Designing a minibinder against a Sphingobacteriaceae DUF2383 domain-containing protein

Target sequence: MNAHQEAEFLFLRKWCVAVIDAIYSHNTTHTELINLRKQAFEEETKAKYLEQATPGTYLKGLRQAYNEINAIALNAPDQLLKELNNTLFTEFGKDLSTCSSDMSSGVEQIINRGKIINDEEFGLIEQKVSDISQIDANSSKIQTLNKLLATYYLLNRE

Starting binder sequence: SDLIEDARRIARAYGGSAFEFVIKILEKLAKIKKRSPEDPAAQRAVKRVARSFFFFLRGIRDDS

Backbone model:
Amino acid sequence: MNAHQEAEFLFLRKWCVAVIDAIYSHNTTHTELINLRKQAFEEETKAKYLEQATPGTYLKGLRQAYNEINAIALNAPDQLLKELNNTLFTEFGKDLSTCSSDMSSGVEQIINRGKIINDEEFGLIEQKVSDISQIDANSSKIQTLNKLLATYYLLNRE
Amino acid sequence: SDLIEDARRIARAYGGSAFEFVIKILEKLAKIKKRSPEDPAAQRAVKRVARSFFFFLRGIRDDS
């Protein structure tokens, strides 16, 4: 890896570990999953991956993990998200405000319509429930989304 | 189909220490999934994490 690629690795590692630690800090029942999420950024993983793949391909995979964890983090309760954004801005000079586009294009449209109309939309809402529940299992948003899922499932059983 | 089975199929075709390492991680995820059969949140979380590691395997395949 060249100096530019190493600097990107260090940024992605520091950012993603900070986000993971912030959004899962109160979730003791999933400690193994939290540790496995962080394992992608460990030096051992990097070393083994680079035995068979280029630094560019490795960083492409880390950028995808970065995009995924940012999308999950946007589901945090407003107070937690505000605190996380303050931390990220202080350490990196940027925050999650640039990552909000997915919420407005798919899931928000379904919620505003009040029903799921196909299997693709069902998958989007199912993933949203998963992302919210991993951060806050008691979120009232889960009830609303599960109602959409249940209604679709019942109407499409026959 | 199961992302873990897809990862095993790719690993059999290409081999190597990176595939074996990622397969070990995916096997840990499968055990968590089996241990938590009545926890839909854990089932979905396992799937999300497994997907992230599956993309690492596909990157190696595409470079080969």
């Amino acid at each position: 890896m060249n100096a530019h690629q190493e600097a990107e690795f260090l940024f992605l590692r520091k950012w993603c570990v900070a986000v993971i630690d912030a959004i899962y800090s109160h979730n003791t029942t999933h400690t193994e999953l939290i540790n496995l999420r962080k394992q992608a950024f460990e030096e051992e993983t990097k070393a083994k991956y680079l035995e068979q793949a280029t630094p560019g391909t490795y960083l492409k995979g880390l950028r995808q993990a970065y995009n995924e964890i940012n999308a999950i983090a946007l589901n945090a309760p407003d107070q937690l998200l505000k605190e996380l954004n303050n931390t990220l801005f202080t350490e990196f000079g940027k925050d999650l405000s640039t990552c909000s586009s997915d919420m407005s294009s798919g899931v928000e449209q379904i919620i505003n319509r009040g029903k799921i109309i196909n299997d693709e939309e069902f998958g989007l809402i199912e993933q949203k429930v998963s992302d919210i529940s991993q951060i806050d299992a008691n979120s009232s948003k889960i009830q609303t989304l599960n109602k959409l899922l249940a209604t679709y499932y019942l109407l499409n059983r026959e | 189909s199961d992302l873990i089975e897809d990862a095993r199929r790719i690993a059999r075709a290409y081999g190597g220490s990176a595939f074996e390492f990622v397969i070990k991680i995916l096997e840990k995820l499968a055990k968590i999934k089996k241990r938590s059969p009545e926890d839909p949140a854990a089932q979905r979380a396992v799937k999300r994490v497994a997907r992230s590691f599956f993309f690492f395997l596909r990157g190696i395949r595409d470079d080969s």

All structures and shifts in binding described here are computed predictions, unconfirmed by measurement.

Step 1 changes the binder from R to Q at position 48 and F to D at position 56: a far better binder, by prediction. Both sites lie in helix 3. R48 forms a salt bridge with target D131, whereas the neutral Q48 hydrogen-bonds to target R37, D131 and Q134. D56 still touches target Y49 and Y58 but loses the ring's contacts with target A40, G61 and L62. Neither change can be credited alone, and both pass into the current lead.

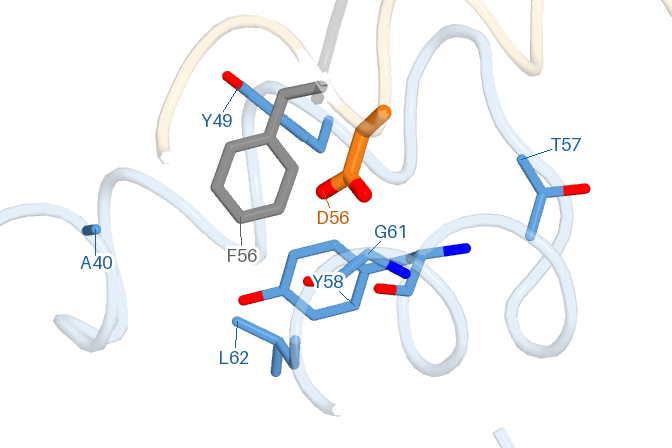
F to D at position 56, with the old side chain gray, the new one orange, and target residues, including A40, Y49, Y58 and L62, blue. Only one of the repeated predictions is pictured each time, with dashes for its possible hydrogen bonds; the discussion ignores those that don't recur across predictions.

Step 2 tries A to L at position 45 and F to N at position 53, which are predicted to weaken the association greatly relative to the current lead. In helix 3, A45 only grazes the target, while F53 rests against target Q39, A40 and T45. The variant cannot be placed reliably on the target, so the lost ring and the bulkier leucine both remain suspects.

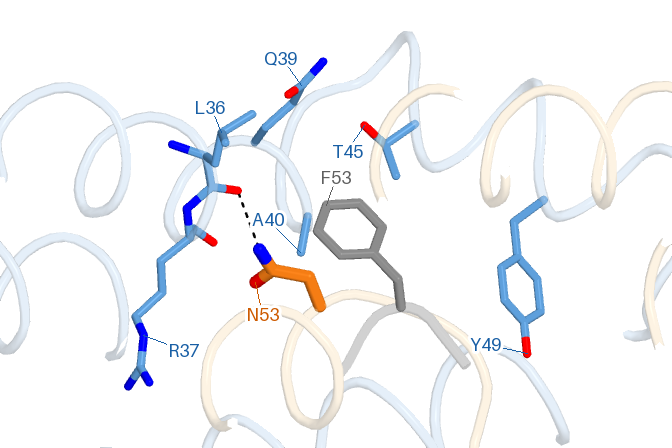
F to N at position 53, near target Q39, A40, T45 and Y49.

Under step 3, with S to H at position 36, F to Y at position 53 and D to F at position 56, predicted binding is better. Y53 keeps a ring against target A40 and, now carrying a hydroxyl, hydrogen-bonds to the backbone of target L36 and A40. F56 returns to the largely nonpolar pocket formed by target A40, Y49, Y58, G61 and L62. H36, in a loop, brushes target T29, where serine had no lasting contact. All three changes join the current lead.

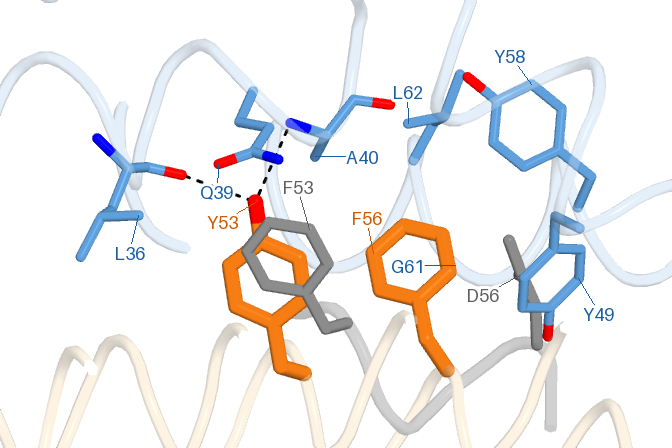
D to F at position 56 and F to Y at position 53, among target L36, A40, Y49, Y58 and L62.

Step 4 makes Q to R at position 48 and D to E at position 63, and the binder is expected to underperform the current lead. R48 trades a hydrogen bond with target Q134 for salt bridges with target E68 and D131. E63, at the end of helix 3, keeps the aspartate's hydrogen bonds to target T54 and T57. These contacts look favorable and do not explain the loss.

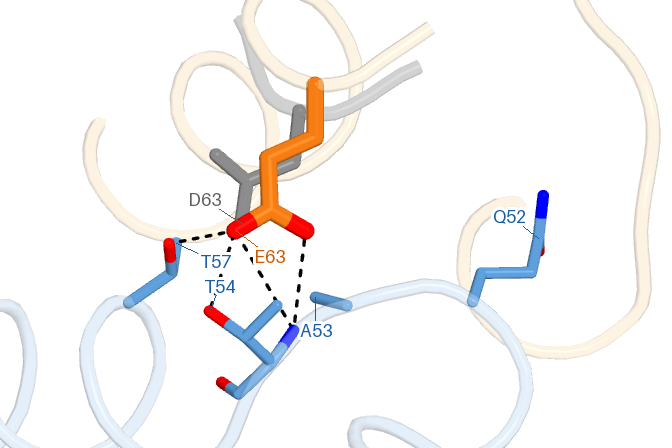
D to E at position 63, beside target A53, T54 and T57.

Step 5 brings L to F at position 3, V to A at position 22 and A to Q at position 45: predicted binding goes down. Position 3 stays off the interface, A22 just reaches target Y49, and Q45 adds target L33 to the alanine's contact with target Q134. Elsewhere, binder I25, V49 and F56 each lose some packing, which may outweigh the gains.

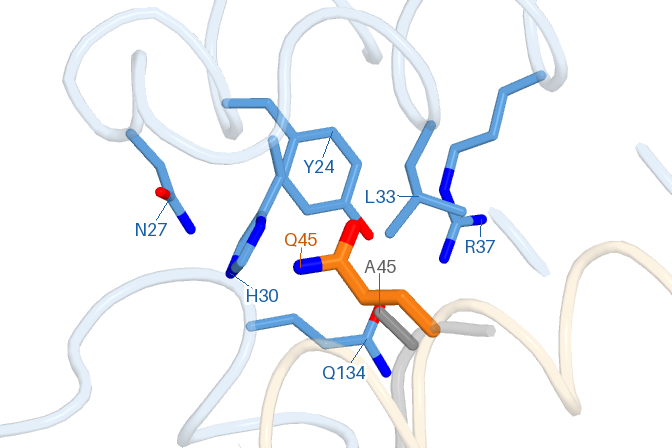
A to Q at position 45, near target Y24, L33, R37 and Q134.

Step 6 combines R to K at position 44, Y to A at position 53 and I to K at position 60: a far worse binder, as modelled. In the current lead, R44 hydrogen-bonds to target S133, Y53 grips the target backbone, and I60 lies against target Y49 and Q52. No dependable complex emerges for the variant. Removing the ring and putting a charge in place of isoleucine are both plausible costs.

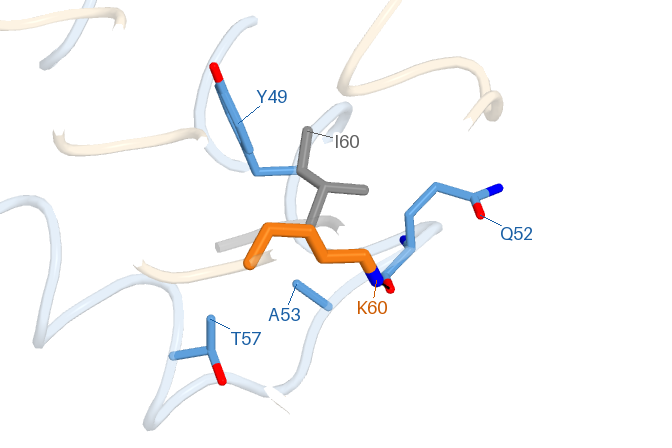
I to K at position 60, beside target Y49 and Q52.

In step 7, R to N at position 35, Y to L at position 53 and F to W at position 56 greatly weaken the computed association relative to the current lead. Again the binder's placement is uncertain. Asparagine cannot reproduce the salt bridge from R35 to target E32, leucine lacks the tyrosine hydroxyl, and tryptophan may overfill the pocket that holds F56.

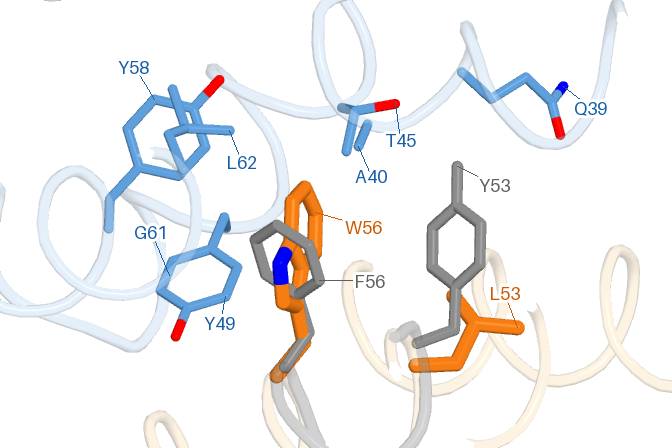
F to W at position 56 and Y to L at position 53, among target A40, Y49, Y58 and L62.

Under step 8, G to A at position 16 and Y to H at position 53, predicted binding is far worse. H53 stays on target A40 and hydrogen-bonds to target Y49, but loses the tyrosine's backbone bonds. A16 presses closer to target Q52 than glycine does, while binder G15, S17 and A18 all lose their backbone hydrogen bonds to that residue. This loop may need glycine's conformational freedom, though the two effects cannot be separated.

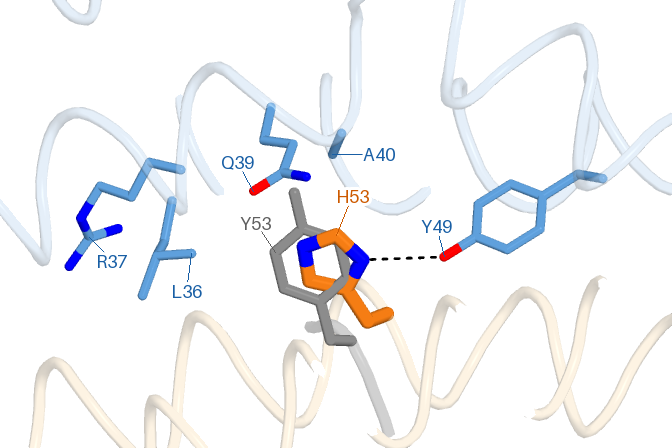
Y to H at position 53, near target L36, A40 and Y49.

With step 9's I to V at position 32, R to T at position 35 and Q to Y at position 48 in place, the binder is predicted to fall far behind the current lead. V32 preserves the packing on target E32 and L33, but T35 gives up the salt bridge to target E32. Y48 reaches more of the target than glutamine does, including I72, Q127 and D131, so a broader footprint is no guarantee of improvement.

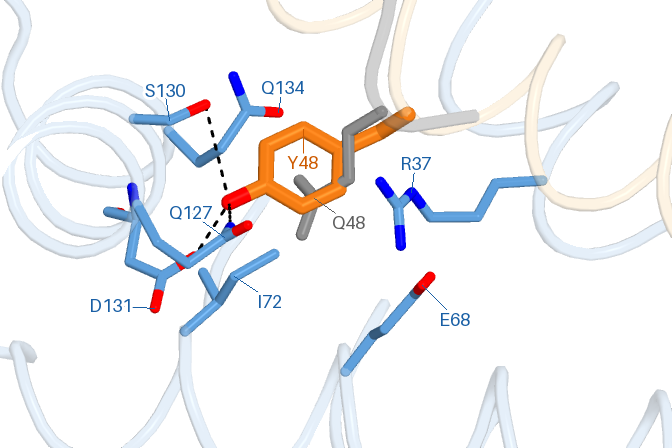
Q to Y at position 48, among target I72, Q127, D131 and Q134.

Step 10 makes F to L at position 19 and I to M at position 60: computed binding goes down sharply. Position 19 skims target Q52 either way. M60 keeps the isoleucine's contact with target Y49 but not with target Q52, which also loses its backbone hydrogen bond from binder S17. A looser hold on that glutamine may contribute.

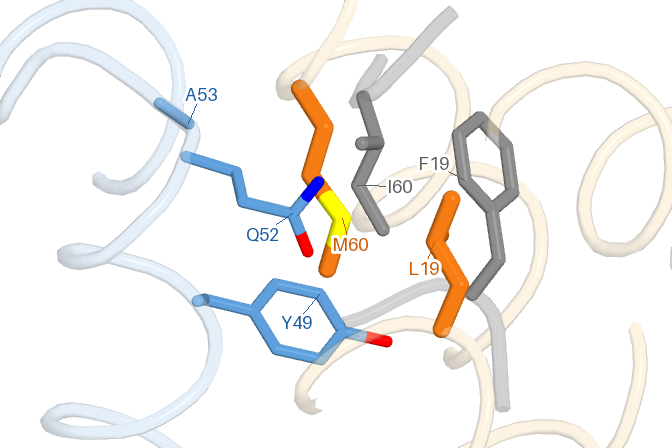
I to M at position 60 and F to L at position 19, around target Y49, Q52 and A53.

Step 11 introduces A to I at position 42, A to Q at position 45 and V to I at position 49: a better binder, by prediction. I42 packs against target H30 and L33, where alanine hardly reached the histidine. Q45 extends beyond target Q134 to target Y24 and L33 and hydrogen-bonds to target R37. I49 keeps the valine's partners, target L33 and R37.

Together, these larger side chains probably fill space along helix 3. Q45 also appeared in the unsuccessful step 5, which suggests that the accompanying changes matter. All three enter the current lead.

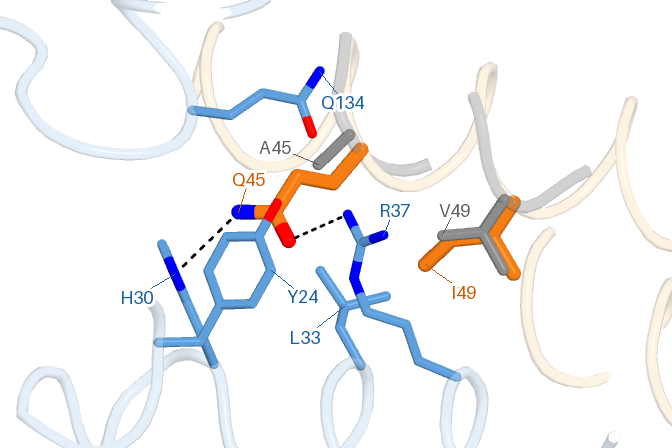
A to Q at position 45 and V to I at position 49, near target Y24, L33, R37 and Q134.

Relative to the current lead, step 12's A to L at position 18 and F to G at position 19 weaken the predicted association. Both original residues, early in helix 2, now lie against target Q52. L18 instead contacts target K48 and Y49 and loses its backbone hydrogen bond, while G19 has no side chain to pack. Binder S17 loses its bond to target Q52 as well.

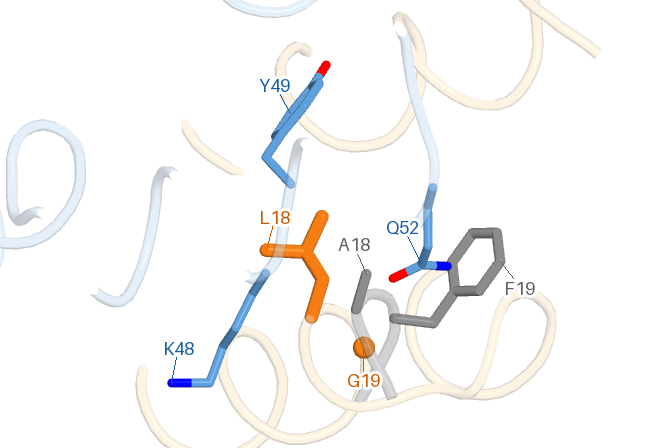
A to L at position 18 and F to G at position 19, beside target K48, Y49 and Q52.

Under step 13, which repeats A to L at position 18 and F to G at position 19 and adds Q to R at position 48, modelled binding is far worse. In the current lead, Q48 hydrogen-bonds to target R37 and E68. R48 instead pairs with target D131, and binder Q45 loses its bond to target R37.

Only the arginine distinguishes this design from step 12, so the deeper loss points to it. Glutamine can both donate and accept hydrogen bonds, which probably suits a site bordered by opposite charges.

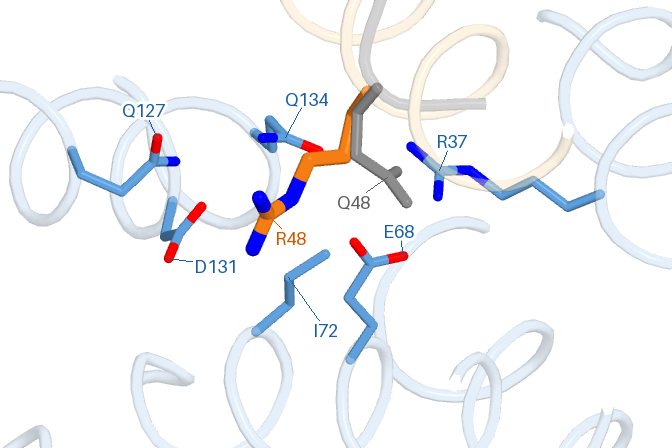
Q to R at position 48, among target R37, E68, I72 and D131.

Step 14 puts Y to L at position 14 and S to P at position 17 in place, and the binder is expected to trail the current lead. Position 14 makes no lasting contact in either form. P17 rests against target K48, E51 and Q52, but lacks serine's hydroxyl and backbone NH. The hydrogen bonds to target E51 and Q52 disappear, a likely cost.

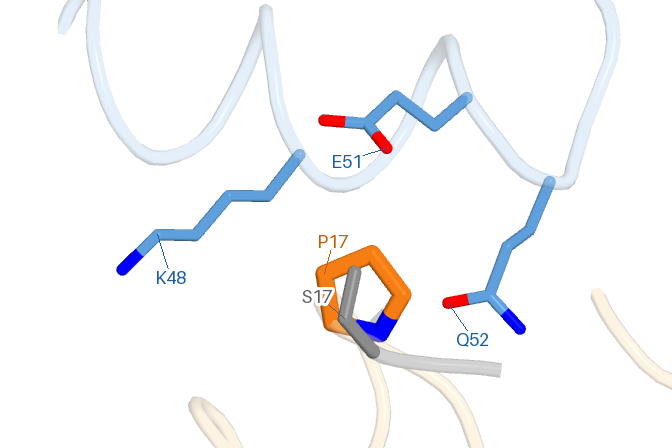
S to P at position 17, beside target K48, E51 and Q52.

Step 15 tries Q to R at position 48, G to Q at position 59 and I to V at position 60: predicted binding drops steeply. Q59 reaches target K60, which glycine does not, and V60 retains contact with target Y49 and Q52. As in step 13, R48 pairs with target D131, and positions 45 and 48 both lose their hydrogen bonds to target R37, a plausible source of the damage.

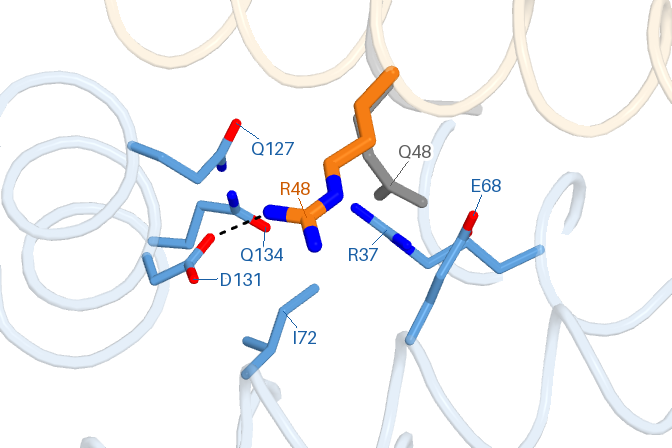
Q to R at position 48, near target R37, E68 and D131.

Step 16 combines F to P at position 21, I to T at position 32 and G to E at position 59: a far worse binder, as computed. F21 spans target E44, T45 and K48, whereas proline touches only the lysine and may distort helix 2. Nearby, binder G15 and S17 lose their hydrogen bonds to the target. T32 no longer contacts target E32, and a new salt bridge from E59 to target K60 does not rescue the design.

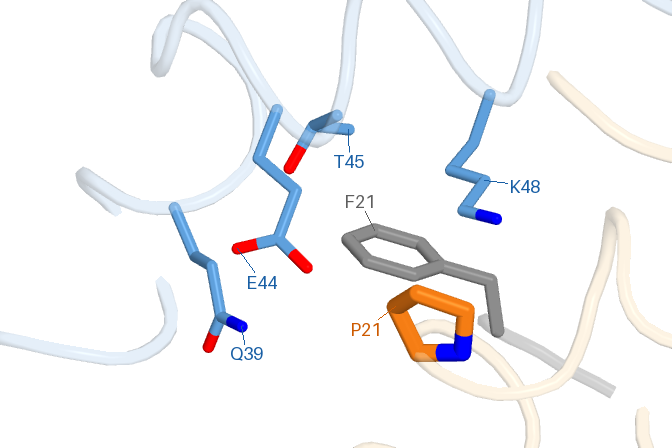
F to P at position 21, beside target E44, T45 and K48.

In step 17, Y to L at position 14, I to V at position 60 and S to R at position 64 weaken the modelled association relative to the current lead. L14 remains off the interface, and V60 keeps target Y49 but lets go of target Q52. The terminal R64 hydrogen-bonds to that glutamine, which serine only brushed. Binder G15 and S17 lose their backbone bonds to it, apparently a poor exchange.

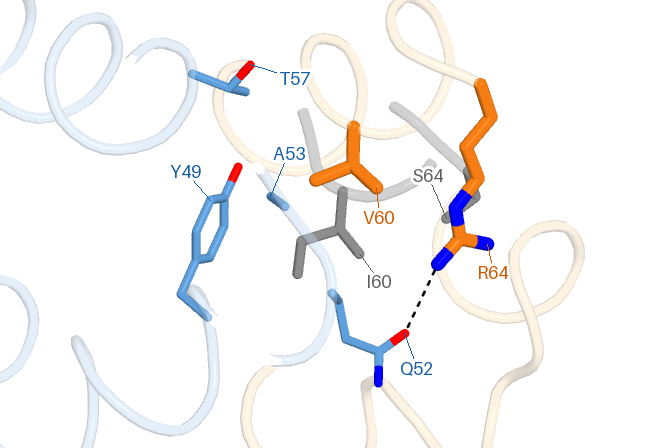
I to V at position 60 and S to R at position 64, near target Y49 and Q52.

Under step 18, Q to R at position 48 and D to E at position 63, predicted binding is worse, as it was for this pair in step 4. E63 preserves the bonds to target T54 and T57. R48 forms salt bridges with target E68 and D131, but these seem not to repay the lost hydrogen bonds from positions 45 and 48 to target R37 and from binder R44 to target S133.

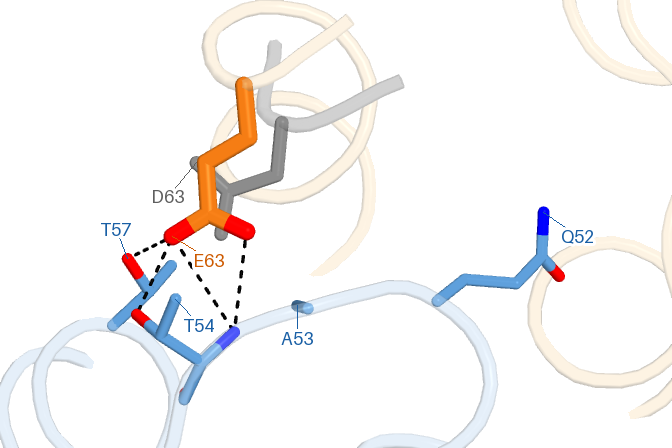
D to E at position 63, near target Q52, A53, T54 and T57.

The best design is therefore that of step 11, which has a confidently modelled interface and is predicted to bind far better than the start. It carries H36, I42, Q45, Q48, I49 and Y53, with the original F56 restored.

Final binder sequence: SDLIEDARRIARAYGGSAFEFVIKILEKLAKIKKRHPEDPAIQRQVKQIARSYFFFLRGIRDDS

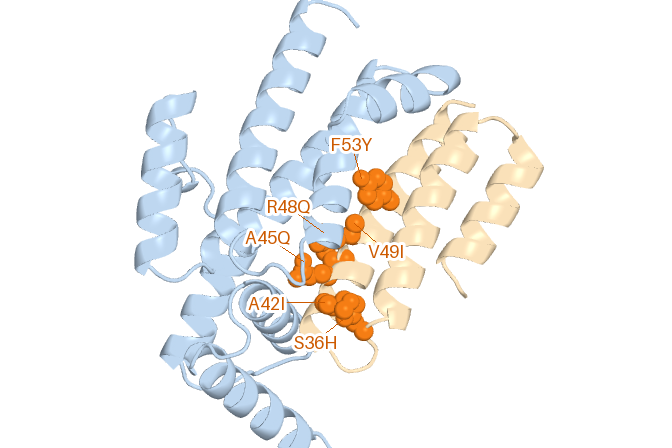
The whole final complex, with the target pale blue, the binder pale orange, and side chains that differ from the start as orange spheres.

The predictions favor a binder whose helix 3 combines nonpolar packing with neutral hydrogen-bonding groups. That means isoleucines at 42 and 49 against target L33, glutamines at 45 and 48 engaging target R37, tyrosine at 53 reaching the target backbone, and isoleucine at 60 against target Y49 and Q52. Phenylalanine fills the pocket at 56, although one improved design carried aspartate there, and binder D63 supplies hydrogen bonds to target T54 and T57.

Around helix 2, the favored design keeps small residues at 15 through 18, where the backbone bonds to target Q52, along with a ring at 21, isoleucine at 32 and arginine at 35 opposite target E32.

The predictions disfavor arginine at 48 despite its salt bridges. They also go against designs with asparagine, alanine, leucine or histidine at 53, proline at 17 or 21, or lysine, methionine or valine at 60. Those changes always came with others, so their individual costs remain inferences.